# Shaping a minibinder for archaeal prefoldin subunit beta

The target is the beta subunit of archaeal prefoldin, a chaperone that captures unfolded proteins. Its binding site lies along helices, where glutamines and charged side chains surround a few hydrophobic ones.

Target sequence: MAGIPLPPKLQDRLTQYEQIKSQLEVVLNQRVQLETLQRETESALNELKDLEEGSKVYKGAGSLLIEVKDPVKLKEELKEELESLQVRITSLKKQEETLRKKMEELAQWINQEIARLSGGDEGS

Starting binder, 64 residues in two helices: SEVTEEQILELMDYIQFLIELLADDDDDDDDLFKKYFQAQNNLAQLEKQYNEQKKKKKKKKKKQ

Predicted starting complex, target first:
Amino acid sequence: MAGIPLPPKLQDRLTQYEQIKSQLEVVLNQRVQLETLQRETESALNELKDLEEGSKVYKGAGSLLIEVKDPVKLKEELKEELESLQVRITSLKKQEETLRKKMEELAQWINQEIARLSGGDEGS
Amino acid sequence: SEVTEEQILELMDYIQFLIELLADDDDDDDDLFKKYFQAQNNLAQLEKQYNEQKKKKKKKKKKQ
């Protein structure tokens, strides 16, 4: 067994499993980051909901508050951002679901194949 | 030569299309998965290049 390469199909499935696992981590991290931004955007929009004419709006910059020159434009930009975030988050959730399902199917096949190769000689 | 936001968005749309095909088909289509991973690798490279372009533009602006 030492020095004999793995069957090509098993090697391909192991490679595919690792690719799916790695991508799932990327997609999950992206979704968490976007959900955080979504919550921040929703909070900012809520603070701007009752924007009155002549109201001064400030945003945090570390320990400083900086006046926003055009709060009405900021509100519109945040609304557009929120819509884009909602679409993107939905897409990422779909990718996570699909990748998890395929990863489980691959893991099942790989475990059965390893057991066959090992247990066929010795009995599992 | 330069990577645009439109190129990145188009590739994201393609990835979404591939995921929907994978979700609808429960058999193991190796070709479809290979297309998905190739698209994801291309997206990662485009995003890296785009971010590097932004850094280079900031350096040129500081020099002036």

All structures and effects here are computational: prediction, not an assay, decides each outcome. Each mutant is made from, and compared with, the working design, meaning the best one so far.

## 1. Ala23→Gly

How does Ala23→Gly, in the binder's first helix, compare with the starting design?

Result: It probably matches it, and Ala23 stays. Alanine only grazes target Thr98, and glycine has no stable contact. The binder shifts: its Glu5 and Leu9 reach target Ser84 and Val87, while its Tyr36 leaves target Leu99. These changes may cancel out.

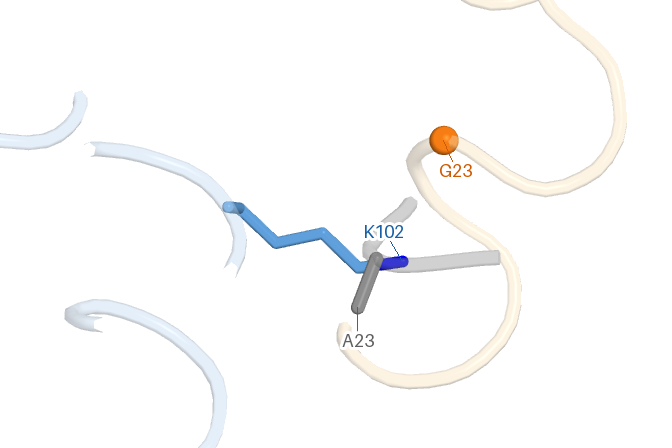
Ala23→Gly near target Lys102, with the old binder overlaid on the new pose, the old side chain gray, the new residue orange and the target blue. Each close-up shows one of several predicted models, with close polar atoms joined by dashes; only those that persist from model to model count as bonds in the text.

## 2. Ala23→Tyr

Does Ala23→Tyr help or hurt?

Result: It is predicted to hurt. Where alanine sat lightly against target Thr98, a bulky ring may not fit, though the mutant cannot be placed reliably enough to tell.

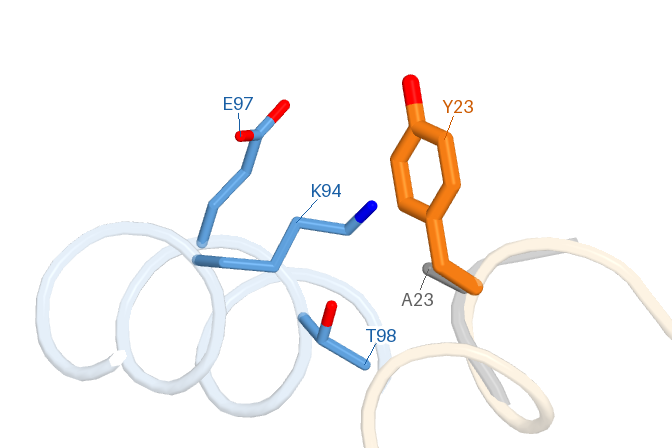
Ala23→Tyr overlaid on the earlier pose, with target Lys94, Glu97 and Thr98.

## 3. Glu20→Lys

Does Glu20→Lys, in the first helix, compromise predicted binding?

Result: Yes, binding is expected to suffer. Glu20 brushes target Lys94, so reversing its charge plausibly introduces repulsion. The mutant's own contacts are uncertain.

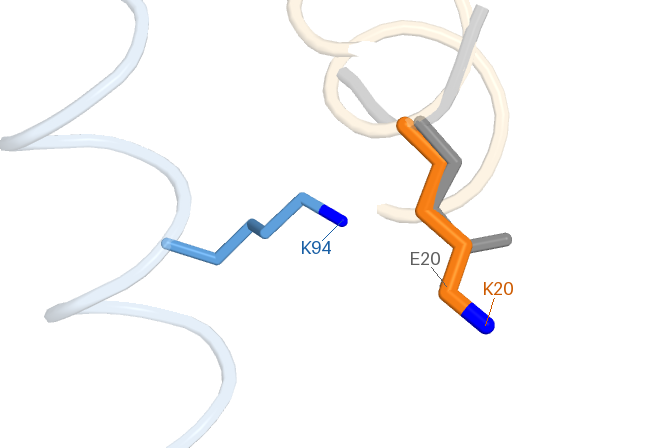
Glu20→Lys overlaid on the earlier pose, with target Lys94.

## 4. Met12→Gln + Leu32→Val + Tyr36→Phe

Would Met12→Gln + Leu32→Val + Tyr36→Phe be expected to lose grip on the target?

Result: Yes, its predicted grip loosens, and no dependable arrangement emerges. In the working design, Met12 rests against target Arg88, and second-helix Leu32 has no lasting target contact. Tyr36 lies against target Gln23 and Leu99 and hydrogen-bonds to Gln95. Losing its hydroxyl could matter, but that replacement is not tested alone.

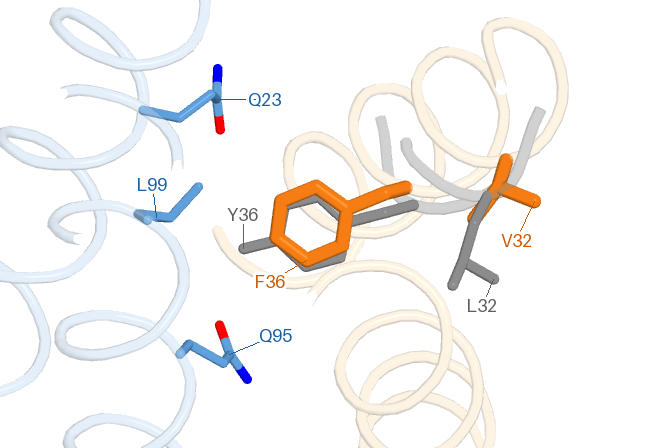
Tyr36→Phe + Leu32→Val, with target Gln23, Gln95 and Leu99.

## 5. Gln40→Asn

Does Gln40→Asn, in the second helix, strengthen or weaken the modelled complex?

Result: It is predicted to strengthen it, and Asn40 joins the working design. Glutamine leans on target Gln23 and hydrogen-bonds to Gln95, whereas asparagine both touches and hydrogen-bonds to Gln23. Being one carbon shorter may align the amide better with that partner.

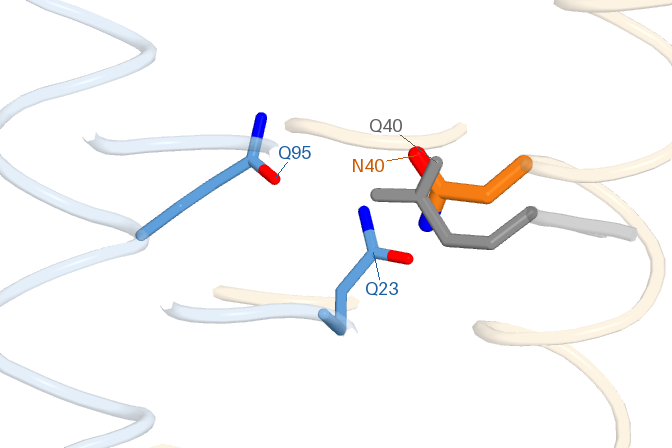
Gln40→Asn, with target Gln23 and Gln95.

## 6. Met12→Leu + Ala23→Leu + Phe33→Asp

How does Met12→Leu + Ala23→Leu + Phe33→Asp compare with the working design?

Result: It probably underperforms by a wide margin, with no reliable placement. Beforehand, Met12 meets target Arg88, Ala23 meets Thr98, and second-helix Phe33 nestles among target Gln16, Ile20 and Lys102. A small charged aspartate seems a poor substitute beside hydrophobic Ile20, although either leucine could contribute.

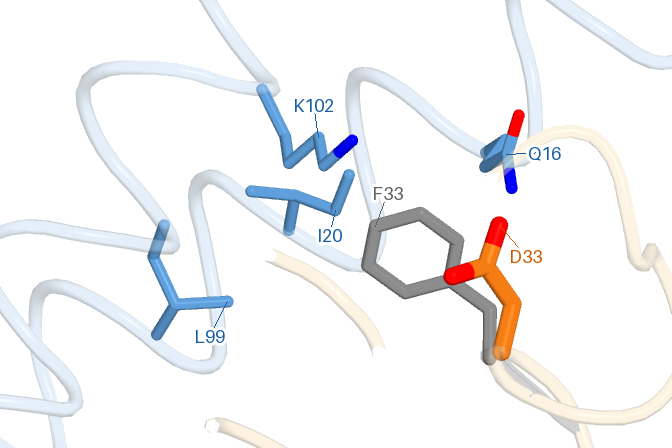
Phe33→Asp overlaid on the earlier pose, with target Gln16, Ile20, Leu99 and Lys102.

## 7. Tyr36→His

Does Tyr36→His help or hurt?

Result: It is predicted to hurt badly. Tyrosine covers target Gln23, Gln95 and Leu99 while hydrogen-bonding to Gln95. The smaller, more polar histidine probably cannot do both jobs, though its position is unresolved.

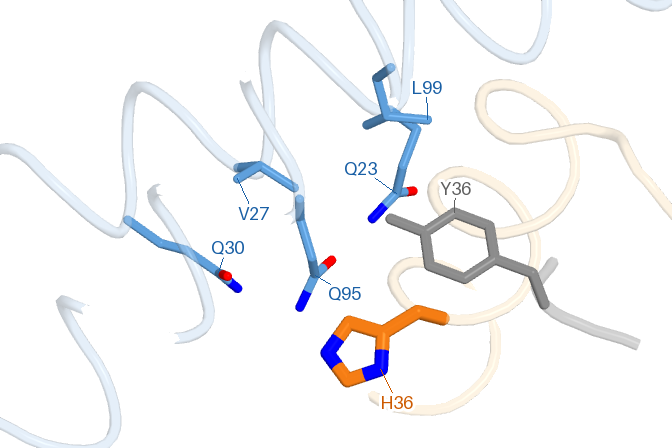
Tyr36→His overlaid on the earlier pose, with target Gln23, Val27, Gln30, Gln95 and Leu99.

## 8. Ala23→Glu + Phe33→Gln + Phe37→His

Does Ala23→Glu + Phe33→Gln + Phe37→His compromise predicted binding?

Result: Yes, severely, and the computed complex is uncertain. In the working design, Ala23 touches target Thr98, while Phe33 and Phe37, a helical turn apart, share target Ile20. Phe37 also reaches target Gln19 and Gln23. Polar replacements plausibly disrupt this hydrophobic cluster, but their separate effects are unknown.

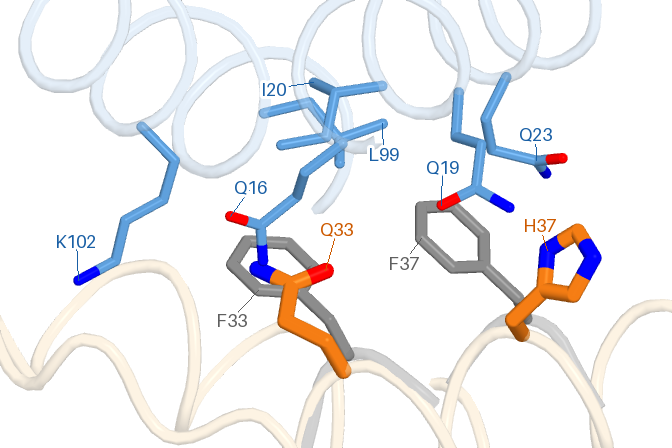
Phe33→Gln + Phe37→His overlaid on the earlier pose, with target Gln16, Gln19, Ile20, Gln23, Leu99 and Lys102.

## 9. Met12→Gln

Does Met12→Gln alone strengthen or weaken the modelled complex?

Result: It is expected to strengthen it, and Gln12 is carried forward. Both side chains rest on target Arg88, and binder Glu47 loses its salt bridge to that arginine, so the contacts do not explain the gain. Mutant 4's setback now seems more likely to involve its other replacements.

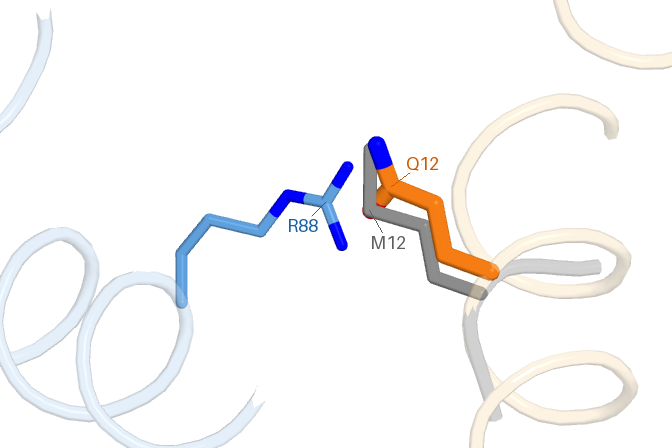
Met12→Gln, with target Arg88.

## 10. Leu22→Gly

How does Leu22→Gly, late in the first helix, compare with the working design?

Result: It probably falls far short, and its placement is unclear. Leu22 hydrogen-bonds to target Lys102 through its backbone. Glycine keeps those atoms, but its flexibility and missing side chain may unsettle the helix that positions them.

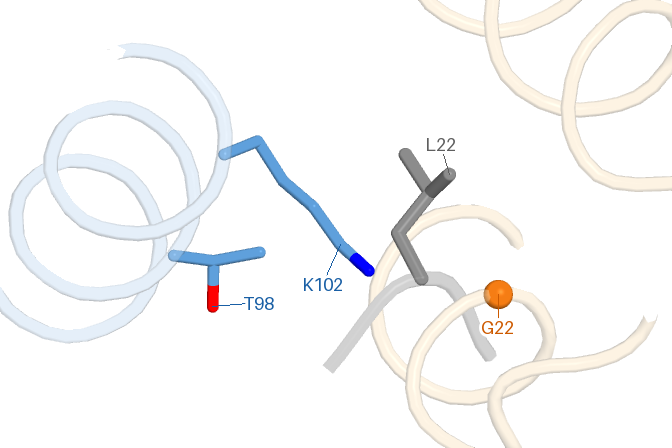
Leu22→Gly overlaid on the earlier pose, with target Thr98 and Lys102.

## 11. Ile19→Leu + Asp30→Phe + Phe37→Asn

Does Ile19→Leu + Asp30→Phe + Phe37→Asn help or hurt?

Result: It is predicted to hurt greatly. First-helix Leu19 keeps isoleucine's contacts with target Gln95 and Thr98 and adds Leu99. In the second helix, however, Phe30 forfeits aspartate's salt bridge to target Arg13, and Asn37 merely skims target Gln19.

The binder shifts, parting its Gln12 from target Arg88 and its Gln16 from target Ser91. Its Glu47 regains the Arg88 bridge, but its Asp28 nears the like-charged target Asp12. The combined losses apparently outweigh the gains.

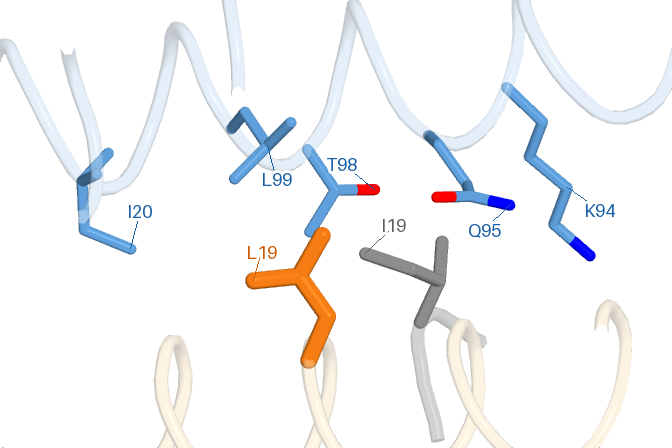
Ile19→Leu, with target Ile20, Lys94, Gln95, Thr98 and Leu99.

## 12. Asp25→Gly + Asp29→Glu + Asp31→Glu

Does Asp25→Gly + Asp29→Glu + Asp31→Glu compromise predicted binding?

Result: No, it is a computed improvement, and all three are kept. Second-helix Glu29 preserves the salt bridge to target Lys102 and now also lies against that lysine, despite approaching negatively charged target Glu105. Loop position 25 still only brushes Lys102, and position 31 still has no stable partner. Glutamate's longer reach may help, as may a more flexible loop.

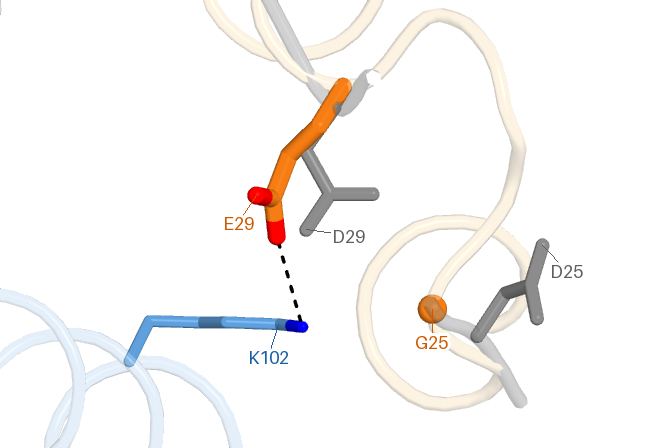
Asp29→Glu + Asp25→Gly, with target Lys102.

## 13. Ile19→Val + Ala23→Gly + Leu43→Ala

Would Ile19→Val + Ala23→Gly + Leu43→Ala be expected to lose grip on the target?

Result: Yes, its predicted grip loosens sharply, leaving no trustworthy arrangement. Before the change, Ile19 presses on target Gln95 and Thr98, while Ala23 and second-helix Leu43 graze target Thr98 and Arg88 respectively. Trimming all three may cost packing and helix stability. Gly23 alone was tolerated earlier, which points toward the other two or the combination.

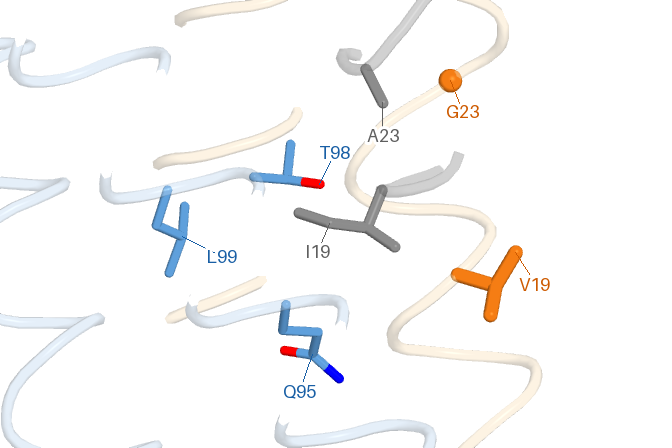
Ile19→Val + Ala23→Gly overlaid on the earlier pose, with target Gln95, Thr98 and Leu99.

## 14. Gln16→Asp + Asn41→Lys + Lys59→Leu

Does Gln16→Asp + Asn41→Lys + Lys59→Leu in the binder strengthen or weaken the modelled complex?

Result: It is predicted to strengthen it, and all three enter the working design. First-helix Asp16 retains glutamine's hydrogen bond to target Ser91 but not its packing. Second-helix positions 41 and 59 make no lasting target contact before or after. A negative charge may suit nearby target Lys94, but the contacts leave the gain unexplained.

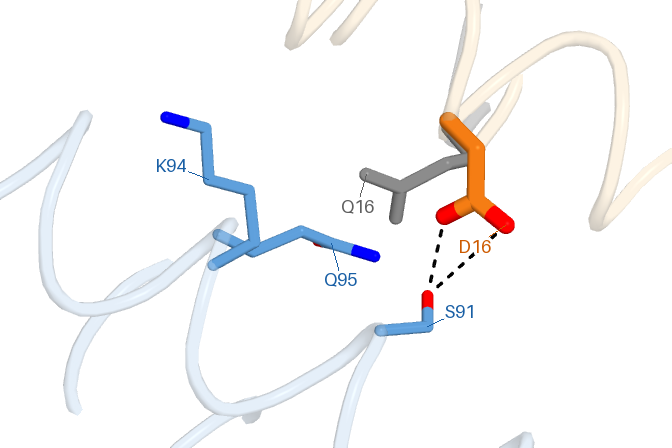
Gln16→Asp, with target Ser91, Lys94 and Gln95.

## 15. Glu20→Asp

How does Glu20→Asp compare with the working design?

Result: It probably performs about equally, so Glu20 stays. Aspartate turns a glancing contact with target Lys94 into a salt bridge. Such pairs can add little when water competes for both charges, which may apply here.

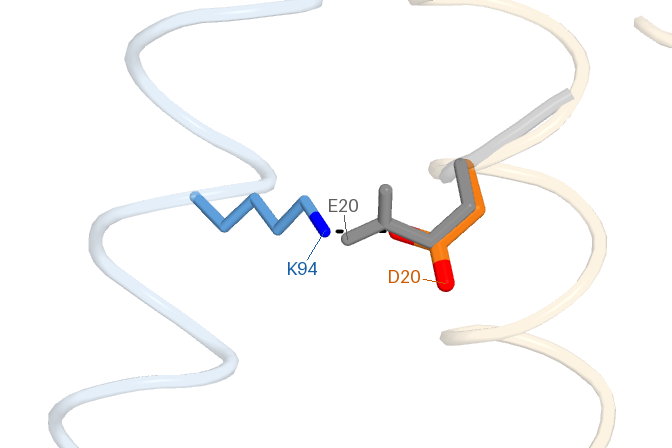
Glu20→Asp, with target Lys94.

## 16. Tyr36→Asn

Does Tyr36→Asn help or hurt?

Result: The prediction is that it hurts a great deal. Asparagine hydrogen-bonds to target Gln23 but gives up tyrosine's packing against Gln23 and Leu99 and its bond to Gln95. Binder Phe37 also leaves target Gln19 and Ile20, and binder Glu29 no longer lies against target Lys102. New contacts, from binder Ile15 and Asn40 to target Gln95 and from binder Glu20 to target Lys94, apparently cannot make up for the ring.

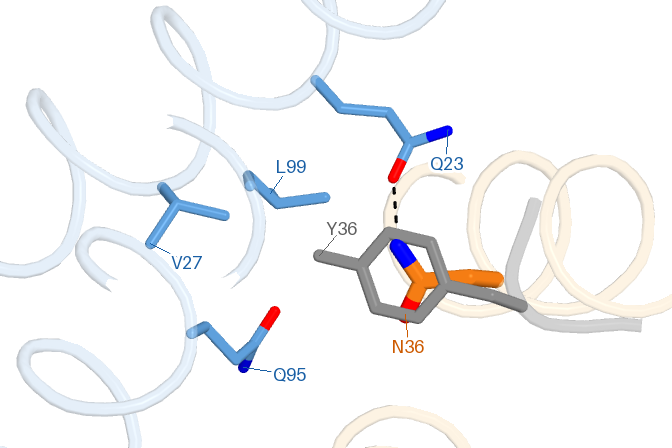
Tyr36→Asn, with target Gln23, Val27, Gln95 and Leu99.

## 17. Gln12→Arg + Tyr36→Leu + Glu47→Pro

Does Gln12→Arg + Tyr36→Leu + Glu47→Pro compromise predicted binding?

Result: Yes, expected binding is far poorer, and the mutant cannot be positioned with confidence. Arg12 would bring positive charge to where glutamine meets target Arg88. Leu36 lacks tyrosine's ring and the hydroxyl for bonding to target Gln95. Glu47 has no stable target partner, but proline could kink the second helix. Any of these might contribute.

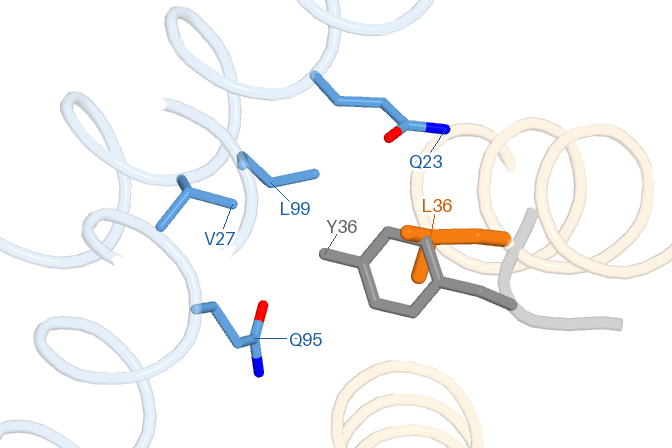
Tyr36→Leu, with target Gln23, Val27, Gln95 and Leu99.

## The final design

Mutant 14 is the best overall, with a confidently modelled interface and a large predicted advantage over the start. It carries Met12→Gln + Gln16→Asp + Asp25→Gly + Asp29→Glu + Asp31→Glu + Gln40→Asn + Asn41→Lys + Lys59→Leu.

Final sequence: SEVTEEQILELQDYIDFLIELLADGDDDEDELFKKYFQANKNLAQLEKQYNEQKKKKKLKKKKQ

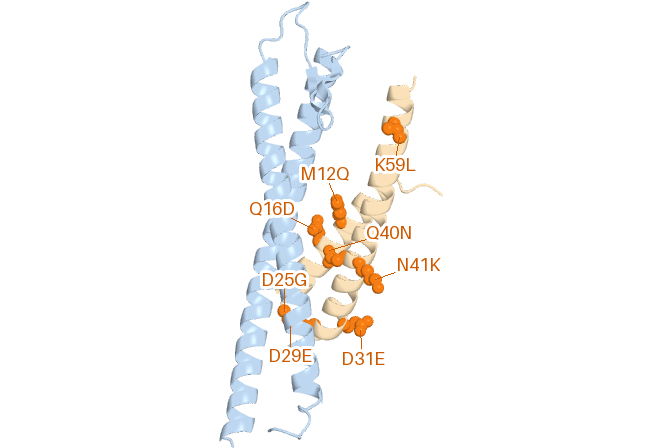
The whole final complex, with the target pale blue, the binder pale orange and side chains that differ from the start as orange spheres.

## What does this target want from a binder?

The predictions favor a hydrophobic, largely aromatic centre: binder Phe33 and Phe37 over target Ile20, binder Ile19 against target Lys94, Gln95 and Thr98, and binder Tyr36 spanning target Gln23, Gln95 and Leu99. The case for tyrosine is clearest, since the other three change only in combinations.

Around that centre, they favor polar binder side chains: Gln12 at target Arg88, Asp16 at Ser91 and Asn40 at Gln23. The binder's acidic Glu29 and Asp30 pair with target Lys102 and Arg13, and its Leu22 offers Lys102 a backbone hydrogen bond.

The predictions argue against smaller or more polar replacements for the aromatics, glycine at binder position 22, a bulky ring at 23 and lysine at 20, where either acid serves.